A single phenylalanine is the only aromatic residue in this binding site on stage V sporulation protein S of Bacillus subtilis. The rest of the site, spread over helices, a strand and a loop, is rich in serine and lysine. The binder is an antibody Fv. All structures and binding effects described here are predicted by computation, and none has been measured.

Target sequence: MEILKVSAKSSPNSVAGALAGVLRERGAAEIQAIGAGALNQAVKAVAIARGFVAPSGVDLICIPAFTDIQIDGEERTAIKLIVEPR

Starting binder: VH: EVTLKESGPALVKPTQTLTLTCTFSGFSLSTPGMGVGWIRQPPGKALEWLANIDSDDDKDYNPSLKNRLTISKDTSKNQVVLTMTNMDPVDTATYYCARYTPIGFDVWGQGTMVTVSS VL: DIQMTQSPSSLSASVGDRVTITCLASEDVHNVFAWYQQKPGKAPKLLIYAASSLESGVPSRFSGSGSGTDYTLTISSLQPEDFATYYCQQYFFLSVTFGGGTKVEIK

The two are predicted to dock like this:
């Protein structure tokens, strides 16, 4: 499953479009964000995606969790957002 | 039907400030995920992105031009305004506004030619 | 800053030929990638968004593919009306970037 790796430099508008595409293909999506700036962009993207898919009758929910990832051989704690239809 | 139209001066002298207005219809900047961007194209050359503004009043600028650009919106008038300071002949281009959405720049204005010369 | 390297800068082909245009992004853009067609004297027109999704009204001979940093636009059977300049664009990052363009000429 492709994971959307969101940073503080990511466009929430465009991540919302990517999110909608993954949901259509896979039925659920995962976003990973490290730090407050990235998380802000990720949550905004989910909020935008909710509006973008609502006319199709899709009602999205978002489930935050901690996850560990490897960056340059070191383990880092990130937030993952699991996004799926209700 | 979504439309956008650019307006502003056709001729600007070097060092002056350019002000361009994008007037649009068929969508609102009060809608989450809606935005407007500006793109320019010098004659015979590639597209160059300038700036975006979205429904949350988030503004983003081309890093190489950010000291010269200001973007703002008037949601009640369905208008977005771009100003570009210290114009130079190399800034001669067609200037486009376009709707910025989760699928990219999906609807473009016809463009307005701005010539910078003495 | 994301650099976009589009190739070739121009090409010439016959009606019916298969045409391929490529773009290389300096960083992963997660398929948040678009292709535009521009005819002389006209505004650009969105062809492909999300790397592979066809915009409404775009002929099925156009297709997009790729992932990560490598993206491709293909015209399966070139038509006379496809004479145009094509631009790639990443829109994953807040700082949007276009490629340098590919001019397609029809013999």
């Amino acid at each position: 499953m492709e994971i959307l790796k969101v940073s503080a430099k990511s466009s929430p508008n465009s991540v919302a479009g990517a999110l909608a595409g993954v949901l259509r293909e896979r039925g659920a999506a995962e976003i990973q964000a490290i730090g407050a700036g990235a998380l802000n962009q990720a949550v905004k993207a989910v909020a935008i995606a909710r509006g973008f898919v609502a006319p199709s009758g899709v009602d999205l929910i978002c489930i935050p969790a901690f996850t560990d990832i490897q960056i340059d051989g070191e383990e880092r704690t990130a937030i993952k957002l699991i996004v799926e239809p209700r | 039907e979504v439309t956008l139209k650019e307006s502003g001066p056709a001729l600007v002298k070097p060092t002056q400030t350019l002000t361009l207005t994008c007037t649009f219809s068929g969508f609102s900047l009060s809608t989450p995920g809606m935005g407007v961007g500006w793109i320019r194209q010098p004659p015979g050359k590639a597209l160059e992105w300038l700036a975006n503004i979205d429904s949350d009043d988030d503004k983003d600028y081309n890093p190489s031009l950010k000291n010269r650009l200001t973007i703002s919106k008037d949601t009640s008038k369905n208008q977005v305004v771009l100003t570009m300071t210290n114009m130079d002949p190399v800034d001669t281009a067609t200037y486009y506004c376009a709707r910025y959405t989760p699928i990219g720049f999906d609807v473009w204005g016809q463009g307005t030619m701005v010539t910078v010369s003495s | 800053d994301i650099q976009m390297t589009q190739s070739p800068s121009s090409l010439s082909a016959s009606v019916g030929d298969r045409v391929t245009i490529t773009c290389l992004a300096s960083e992963d853009v997660h398929n948040v990638f678009a292709w535009y067609q521009q005819k002389p004297g006209k505004a650009p027109k969105l062809l492909i968004y999300a790397a592979s999704s066809l915009e409404s009204g775009v002929p099925s001979r156009f297709s997009g593919s790729g992932s990560g940093t490598d993206y491709t636009l293909t015209i399966s059977s070139l038509q006379p009306e496809d004479f145009a300049t094509y631009y790639c664009q990443q829109y994953f990052f807040l700082s949007v970037t276009f490629g340098g363009g590919t001019k397609v000429e029809i013999k």

Binder residues carry H: or L: for the heavy or light chain, and target residues have no prefix. Numbering runs sequentially along each chain. Each variant is made from, and compared with, the best design so far, called the current lead.

## Variant 1: H:P102G

H:Pro102, in CDR-H3, rests against the target's Phe52, and H:P102G removes its ring. In the model, this leaves the binder no more or less sticky toward the target, so proline stays. Glycine only grazes Asn13, Ser14, Gly17 and Phe52, which suggests that the proline's packing contributes little on balance.

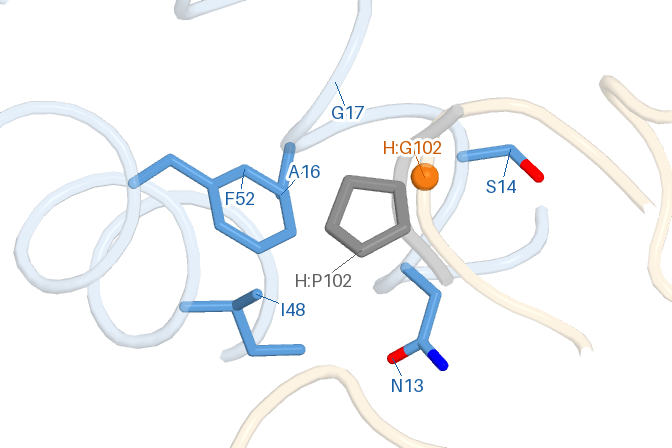
H:P102G is shown near Asn13, Gly17 and Phe52, with the old side chain gray, the new one orange and target residues blue. In every panel, a dashed line is a polar contact in that particular model; some don't hold up in repeat predictions, and the text doesn't count them.

## Variant 2: H:G33L

H:Gly33, in CDR-H1, hydrogen-bonds to Asn13 through its backbone. Introduce H:G33L and the result is a steep decline in predicted binding. No reliable pose emerges, so the new contacts are unknown. A backbone this close to the target may leave no room for a leucine side chain.

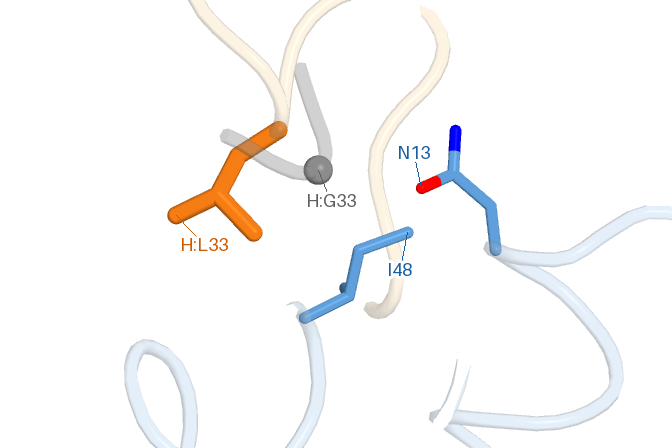
H:G33L is shown with Asn13 and Ile48.

## Variant 3: L:H30Q + L:F93D

L:His30, in CDR-L1, lies against Leu4 and Lys5 of the target's strand, while L:Phe93, in CDR-L3, leans on Lys9 in the loop. With L:H30Q + L:F93D, the binder is expected to bind more tightly, and this variant becomes the current lead.

Glutamine keeps the contact with Lys5 and adds a hydrogen bond to its backbone. Aspartate scarcely reaches Lys9, Ser10 and Ser11 here, though its charge should suit the nearby lysine. Either mutation, or both, could account for the gain.

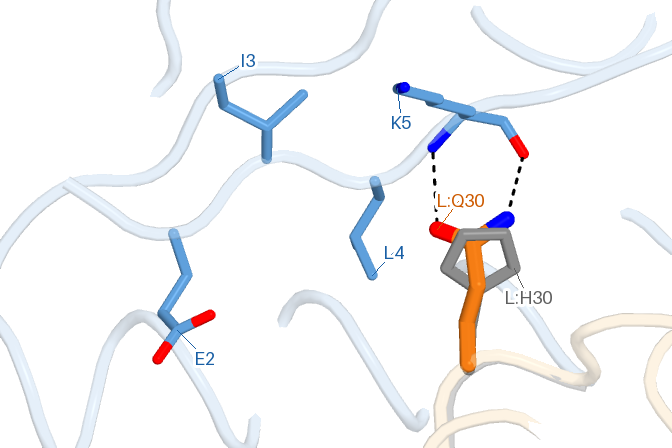
L:H30Q is shown beside Ile3, Leu4 and Lys5.

## Variant 4: H:I103L

H:Ile103, in CDR-H3, only brushes Phe52, and H:I103L moves the branch point of its side chain. By prediction, this renders the binder less sticky, and isoleucine is retained. Leucine settles against Phe52, and H:Pro102 gains contact with Ala16. The added contacts do not explain the loss.

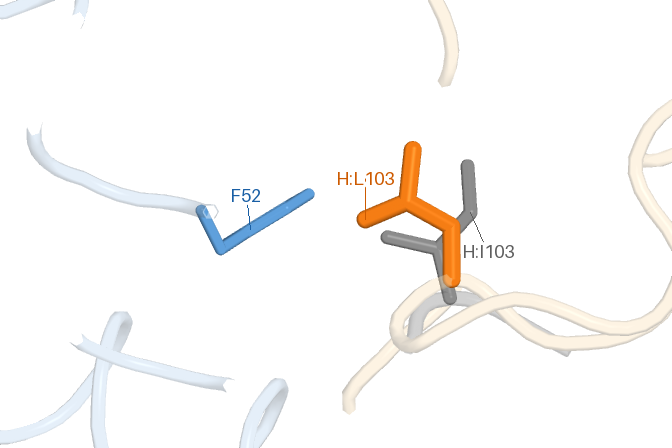
H:I103L is shown next to Phe52.

## Variant 5: H:Y100R

H:Tyr100, in CDR-H3, hydrogen-bonds to Ser11 and Ser14 and lies against Asn13. Introducing H:Y100R gives a slight improvement in computed binding, and the mutation joins the current lead.

Arginine preserves the Ser11 bond and the Asn13 contact. The Ser14 bond disappears, as does the packing of L:Val32 against that serine. A flexible hydrogen-bond donor is plausible in so polar a patch, but the contacts offer no clear reason for the gain.

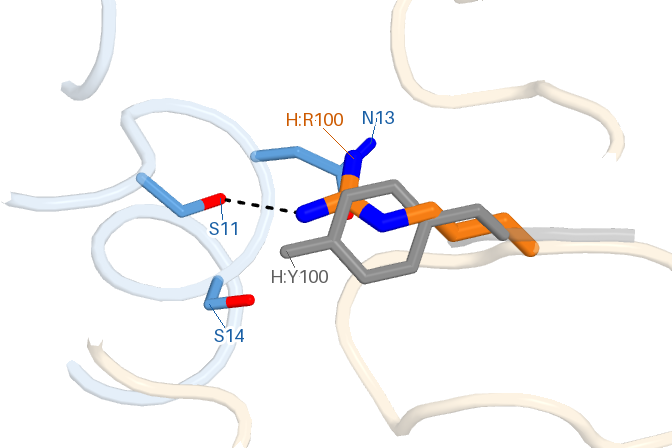
H:Y100R is shown with Ser11, Asn13 and Ser14.

## Variant 6: H:D58F + L:Y91S

H:Asp58, in CDR-H2, forms a salt bridge with Lys44. L:Tyr91, in CDR-L3, covers Ser14 and makes a backbone hydrogen bond to it. With H:D58F + L:Y91S, the binder is expected to bind far less tightly, and the pair is set aside.

Phenylalanine loses the salt bridge and merely skims Pro12 and Gln41. Serine keeps the backbone bond and trades the ring's packing for another hydrogen bond to Ser14. Some packing appears elsewhere, but the salt bridges that L:Glu27 and L:Asp93 make to Lys9 in the current lead are gone. Lost charge pairing is a likely cost, although the two mutations cannot be separated.

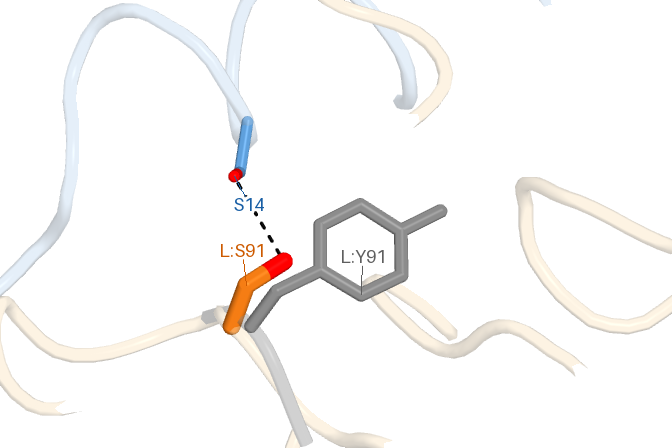
L:Y91S is shown beside Ser14.

## Variant 7: H:M34T + L:Q30Y

H:Met34, in CDR-H1, has only glancing contact with Asn13, whereas L:Gln30 touches Lys5 and bonds to its backbone. As modelled, H:M34T + L:Q30Y makes the binder much less sticky, so neither is kept.

Threonine remains at the edge of Asn13. Tyrosine lies across Leu4 and Lys5 without the backbone bond. Both salt bridges to Lys9 and the contact of H:Arg100 with Asn13 are lost, while L:Val32 gains contact with Ser14 and Ala18. The missing polar interactions may be responsible, but an effect of threonine on its own loop cannot be excluded.

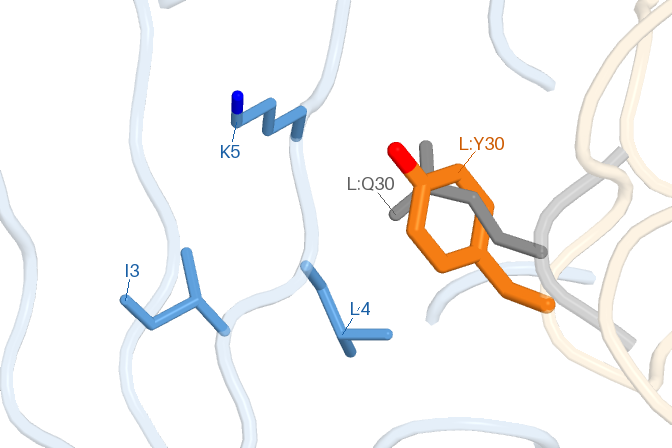
L:Q30Y is shown with Ile3, Leu4 and Lys5.

## Variant 8: H:I103L with H:Arg100

H:Ile103 still makes only marginal contact with Phe52. Introduce H:I103L now that H:Arg100 is present, and there is essentially no shift in predicted binding. The current lead stands. Leucine again meets Phe52, so in two backgrounds closer contact with this ring brings no benefit.

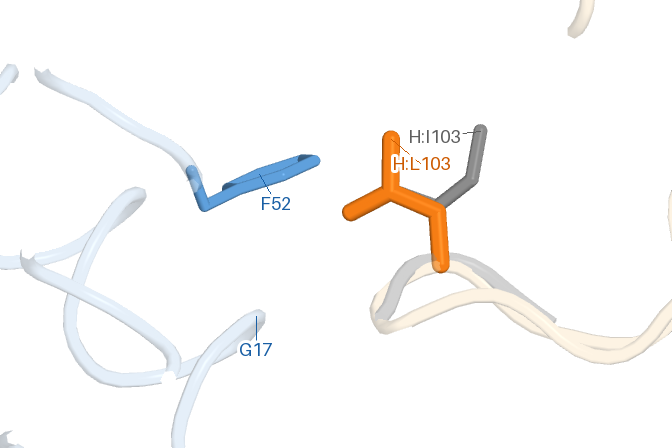
H:I103L is shown with Gly17 and Phe52.

## Variant 9: L:D93E

In the current lead, L:Asp93 lies against Lys9 and forms a salt bridge with it. With L:D93E, which lengthens the side chain by one methylene, the binder is expected to bind slightly more tightly. The mutation is carried forward.

Glutamate stays against Lys9, yet neither it nor L:Glu27 now forms a salt bridge there. The small gain has no evident source in the contacts.

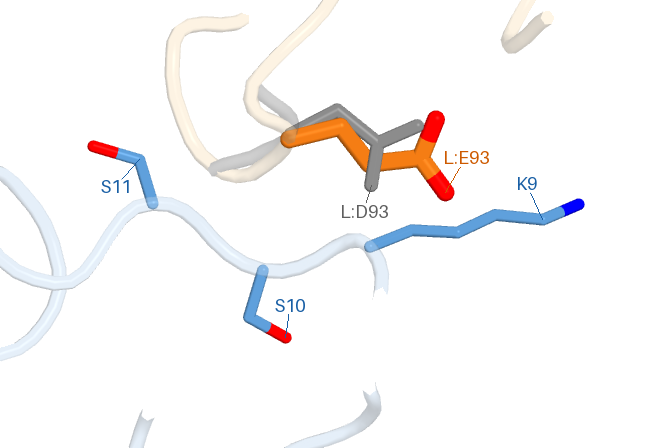
L:D93E is shown beside Lys9, Ser10 and Ser11.

## Variant 10: H:P102Y + L:Q30D

H:Pro102 touches Phe52, and L:Gln30 holds the backbone of Lys5. In the calculation, H:P102Y + L:Q30D renders the binder far less sticky, and both mutations are dropped.

Tyrosine contacts Asn13, Gly17 and Phe52 and makes a backbone hydrogen bond to Asn13. The short aspartate hardly reaches Leu4 or Lys5. In CDR-L3, L:Phe92 loses its packing with Ser10, and L:Leu94 with Lys9 and Ser10. The larger ring may shift the binder on the target, and the missing Lys5 bond may add to the cost.

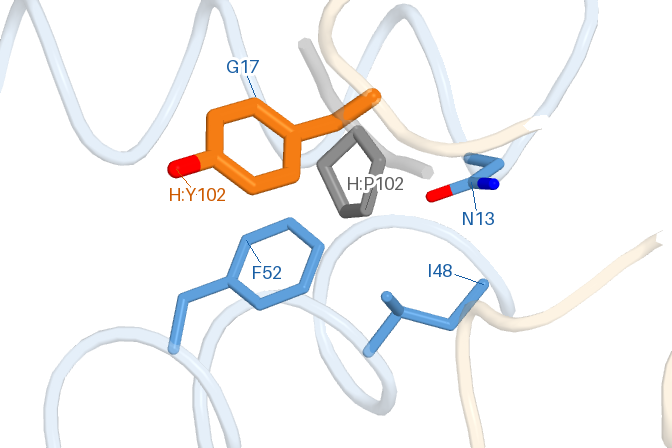
H:P102Y is shown with Asn13, Gly17, Ile48 and Phe52.

## Variant 11: H:P102Y

Here only the proline facing Phe52 changes. Introducing H:P102Y alone brings a large decline in predicted binding, and the current lead is unchanged.

Tyrosine presses against Gly17 and Phe52, but H:Arg100 loses its Ser11 bond and L:Leu94 again loses packing with Lys9 and Ser10. This mutation is therefore sufficient for a large loss. Since glycine is tolerated here, excess bulk is the likely cause.

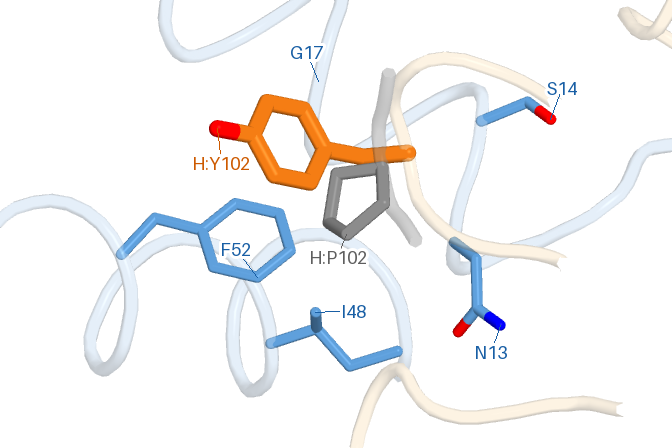
H:P102Y is shown among Asn13, Ser14, Gly17, Ile48 and Phe52.

## Variant 12: H:M34L + L:E93K

H:Met34 sits at the fringe of Asn13, and L:Glu93 rests on Lys9. With H:M34L + L:E93K, the binder is expected to bind about as tightly as before, and the pair is not adopted.

Leucine is as peripheral as methionine. The new lysine keeps the Lys9 contact and hydrogen-bonds to Ser7. A negative charge at this light-chain position thus seems dispensable, though the new bond or the second mutation could mask a penalty.

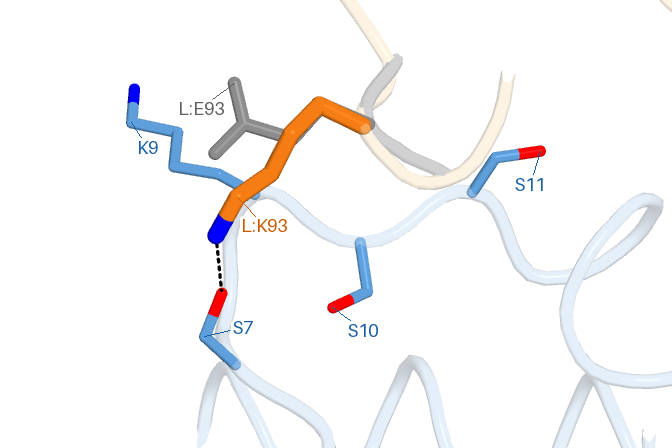
L:E93K is shown with Ser7, Lys9, Ser10 and Ser11.

## Variant 13: H:R100M

H:Arg100 hydrogen-bonds to Ser11, and H:R100M replaces it with an uncharged chain. The modelled binder is neither appreciably more nor less sticky, so arginine remains. Methionine just grazes Asn13, while L:Val32 regains contact with Ser14. Either the Ser11 bond is worth little, or the recovered packing offsets its loss.

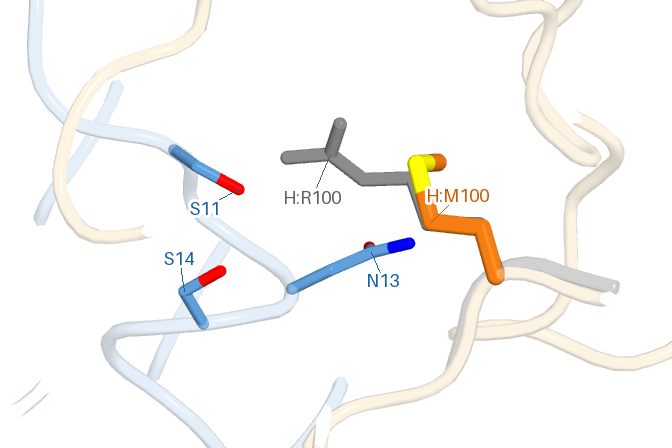
H:R100M is shown near Ser11, Asn13 and Ser14.

## Variant 14: L:E93Y + L:L94W

L:Glu93 contacts Lys9. Its neighbour L:Leu94 lies along Lys9, Ser10 and Ser11 and shares a backbone-to-backbone hydrogen bond with Lys9. Introduce L:E93Y + L:L94W and computed binding declines, leaving the current lead in place.

Both aromatic residues touch Lys9, and the backbone bond survives. However, tryptophan gives up the packing with Ser10 and Ser11, and H:Gly33 loses its bond to Asn13. Leucine may follow this loop better, but neither mutation is tested alone.

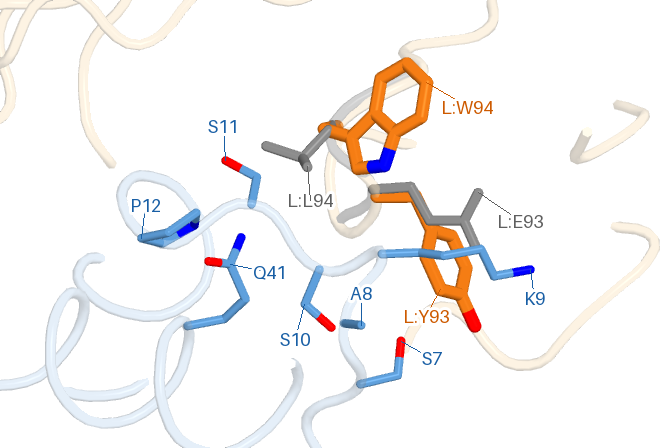
L:E93Y + L:L94W is shown with Lys9, Ser10, Ser11 and nearby target residues.

## Variant 15: H:I103S + L:Y91S

H:Ile103 lies just within reach of Phe52, and L:Tyr91 meets Ser14 through both packing and a backbone bond. With H:I103S + L:Y91S, the binder is expected to bind less tightly, and the pair is not kept.

H:Ser103 hardly contacts Phe52. L:Ser91 hydrogen-bonds to Ser14 but lacks the former packing and backbone bond. Although H:Arg100 and L:Val32 gain contacts with Ser14, L:Phe92 loses packing with Ser10 and L:Glu93 with Lys9. Both variants containing L:Y91S fare worse, hinting that the ring supports CDR-L3, but each carries a second mutation.

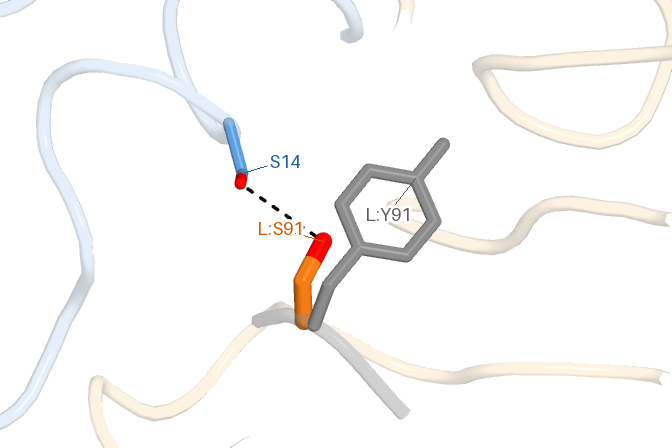
L:Y91S is shown facing Ser14.

## The resulting design

The best design overall is variant 9, which differs from the start by H:Y100R + L:H30Q + L:F93E. It is predicted to bind far better than the starting binder, with a confidently modelled interface.

Final binder: VH: EVTLKESGPALVKPTQTLTLTCTFSGFSLSTPGMGVGWIRQPPGKALEWLANIDSDDDKDYNPSLKNRLTISKDTSKNQVVLTMTNMDPVDTATYYCARRTPIGFDVWGQGTMVTVSS VL: DIQMTQSPSSLSASVGDRVTITCLASEDVQNVFAWYQQKPGKAPKLLIYAASSLESGVPSRFSGSGSGTDYTLTISSLQPEDFATYYCQQYFELSVTFGGGTKVEIK

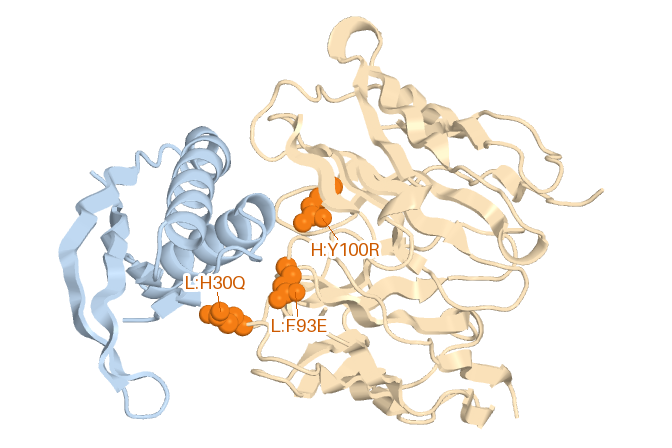
The whole final complex is shown with the target pale blue, the binder pale orange and the side chains that differ from the start as orange spheres.

## What the target asks of a binder

The predictions favor a light chain that follows the target's exposed backbone. L:Gln30 bonds to the main chain of Lys5, while L:Phe92 and L:Leu94 pair their backbones with Ser11 and Lys9. Glutamine at L:30, tyrosine at L:91 over Ser14 and leucine at L:94 are the preferred side chains, although the evidence for each comes from paired mutations. At L:93, a long polar side chain suits Lys9, with glutamate slightly ahead of aspartate and no apparent need for a salt bridge.

In the heavy chain, the predictions favor glycine at H:33 beside Asn13 and a compact residue at H:102 beside Phe52. H:Asp56 and H:Asp58 supply negative charge opposite Lys44 in the final model. H:100 is more permissive, with arginine slightly ahead of tyrosine and about level with methionine.

The clearest changes to avoid are bulky side chains at H:33 and H:102, and giving up the Lys5 backbone bond or the H:Asp58 salt bridge also accompanies large predicted losses. Conspicuous as Phe52 is, none of the variants that add packing against it improves predicted binding.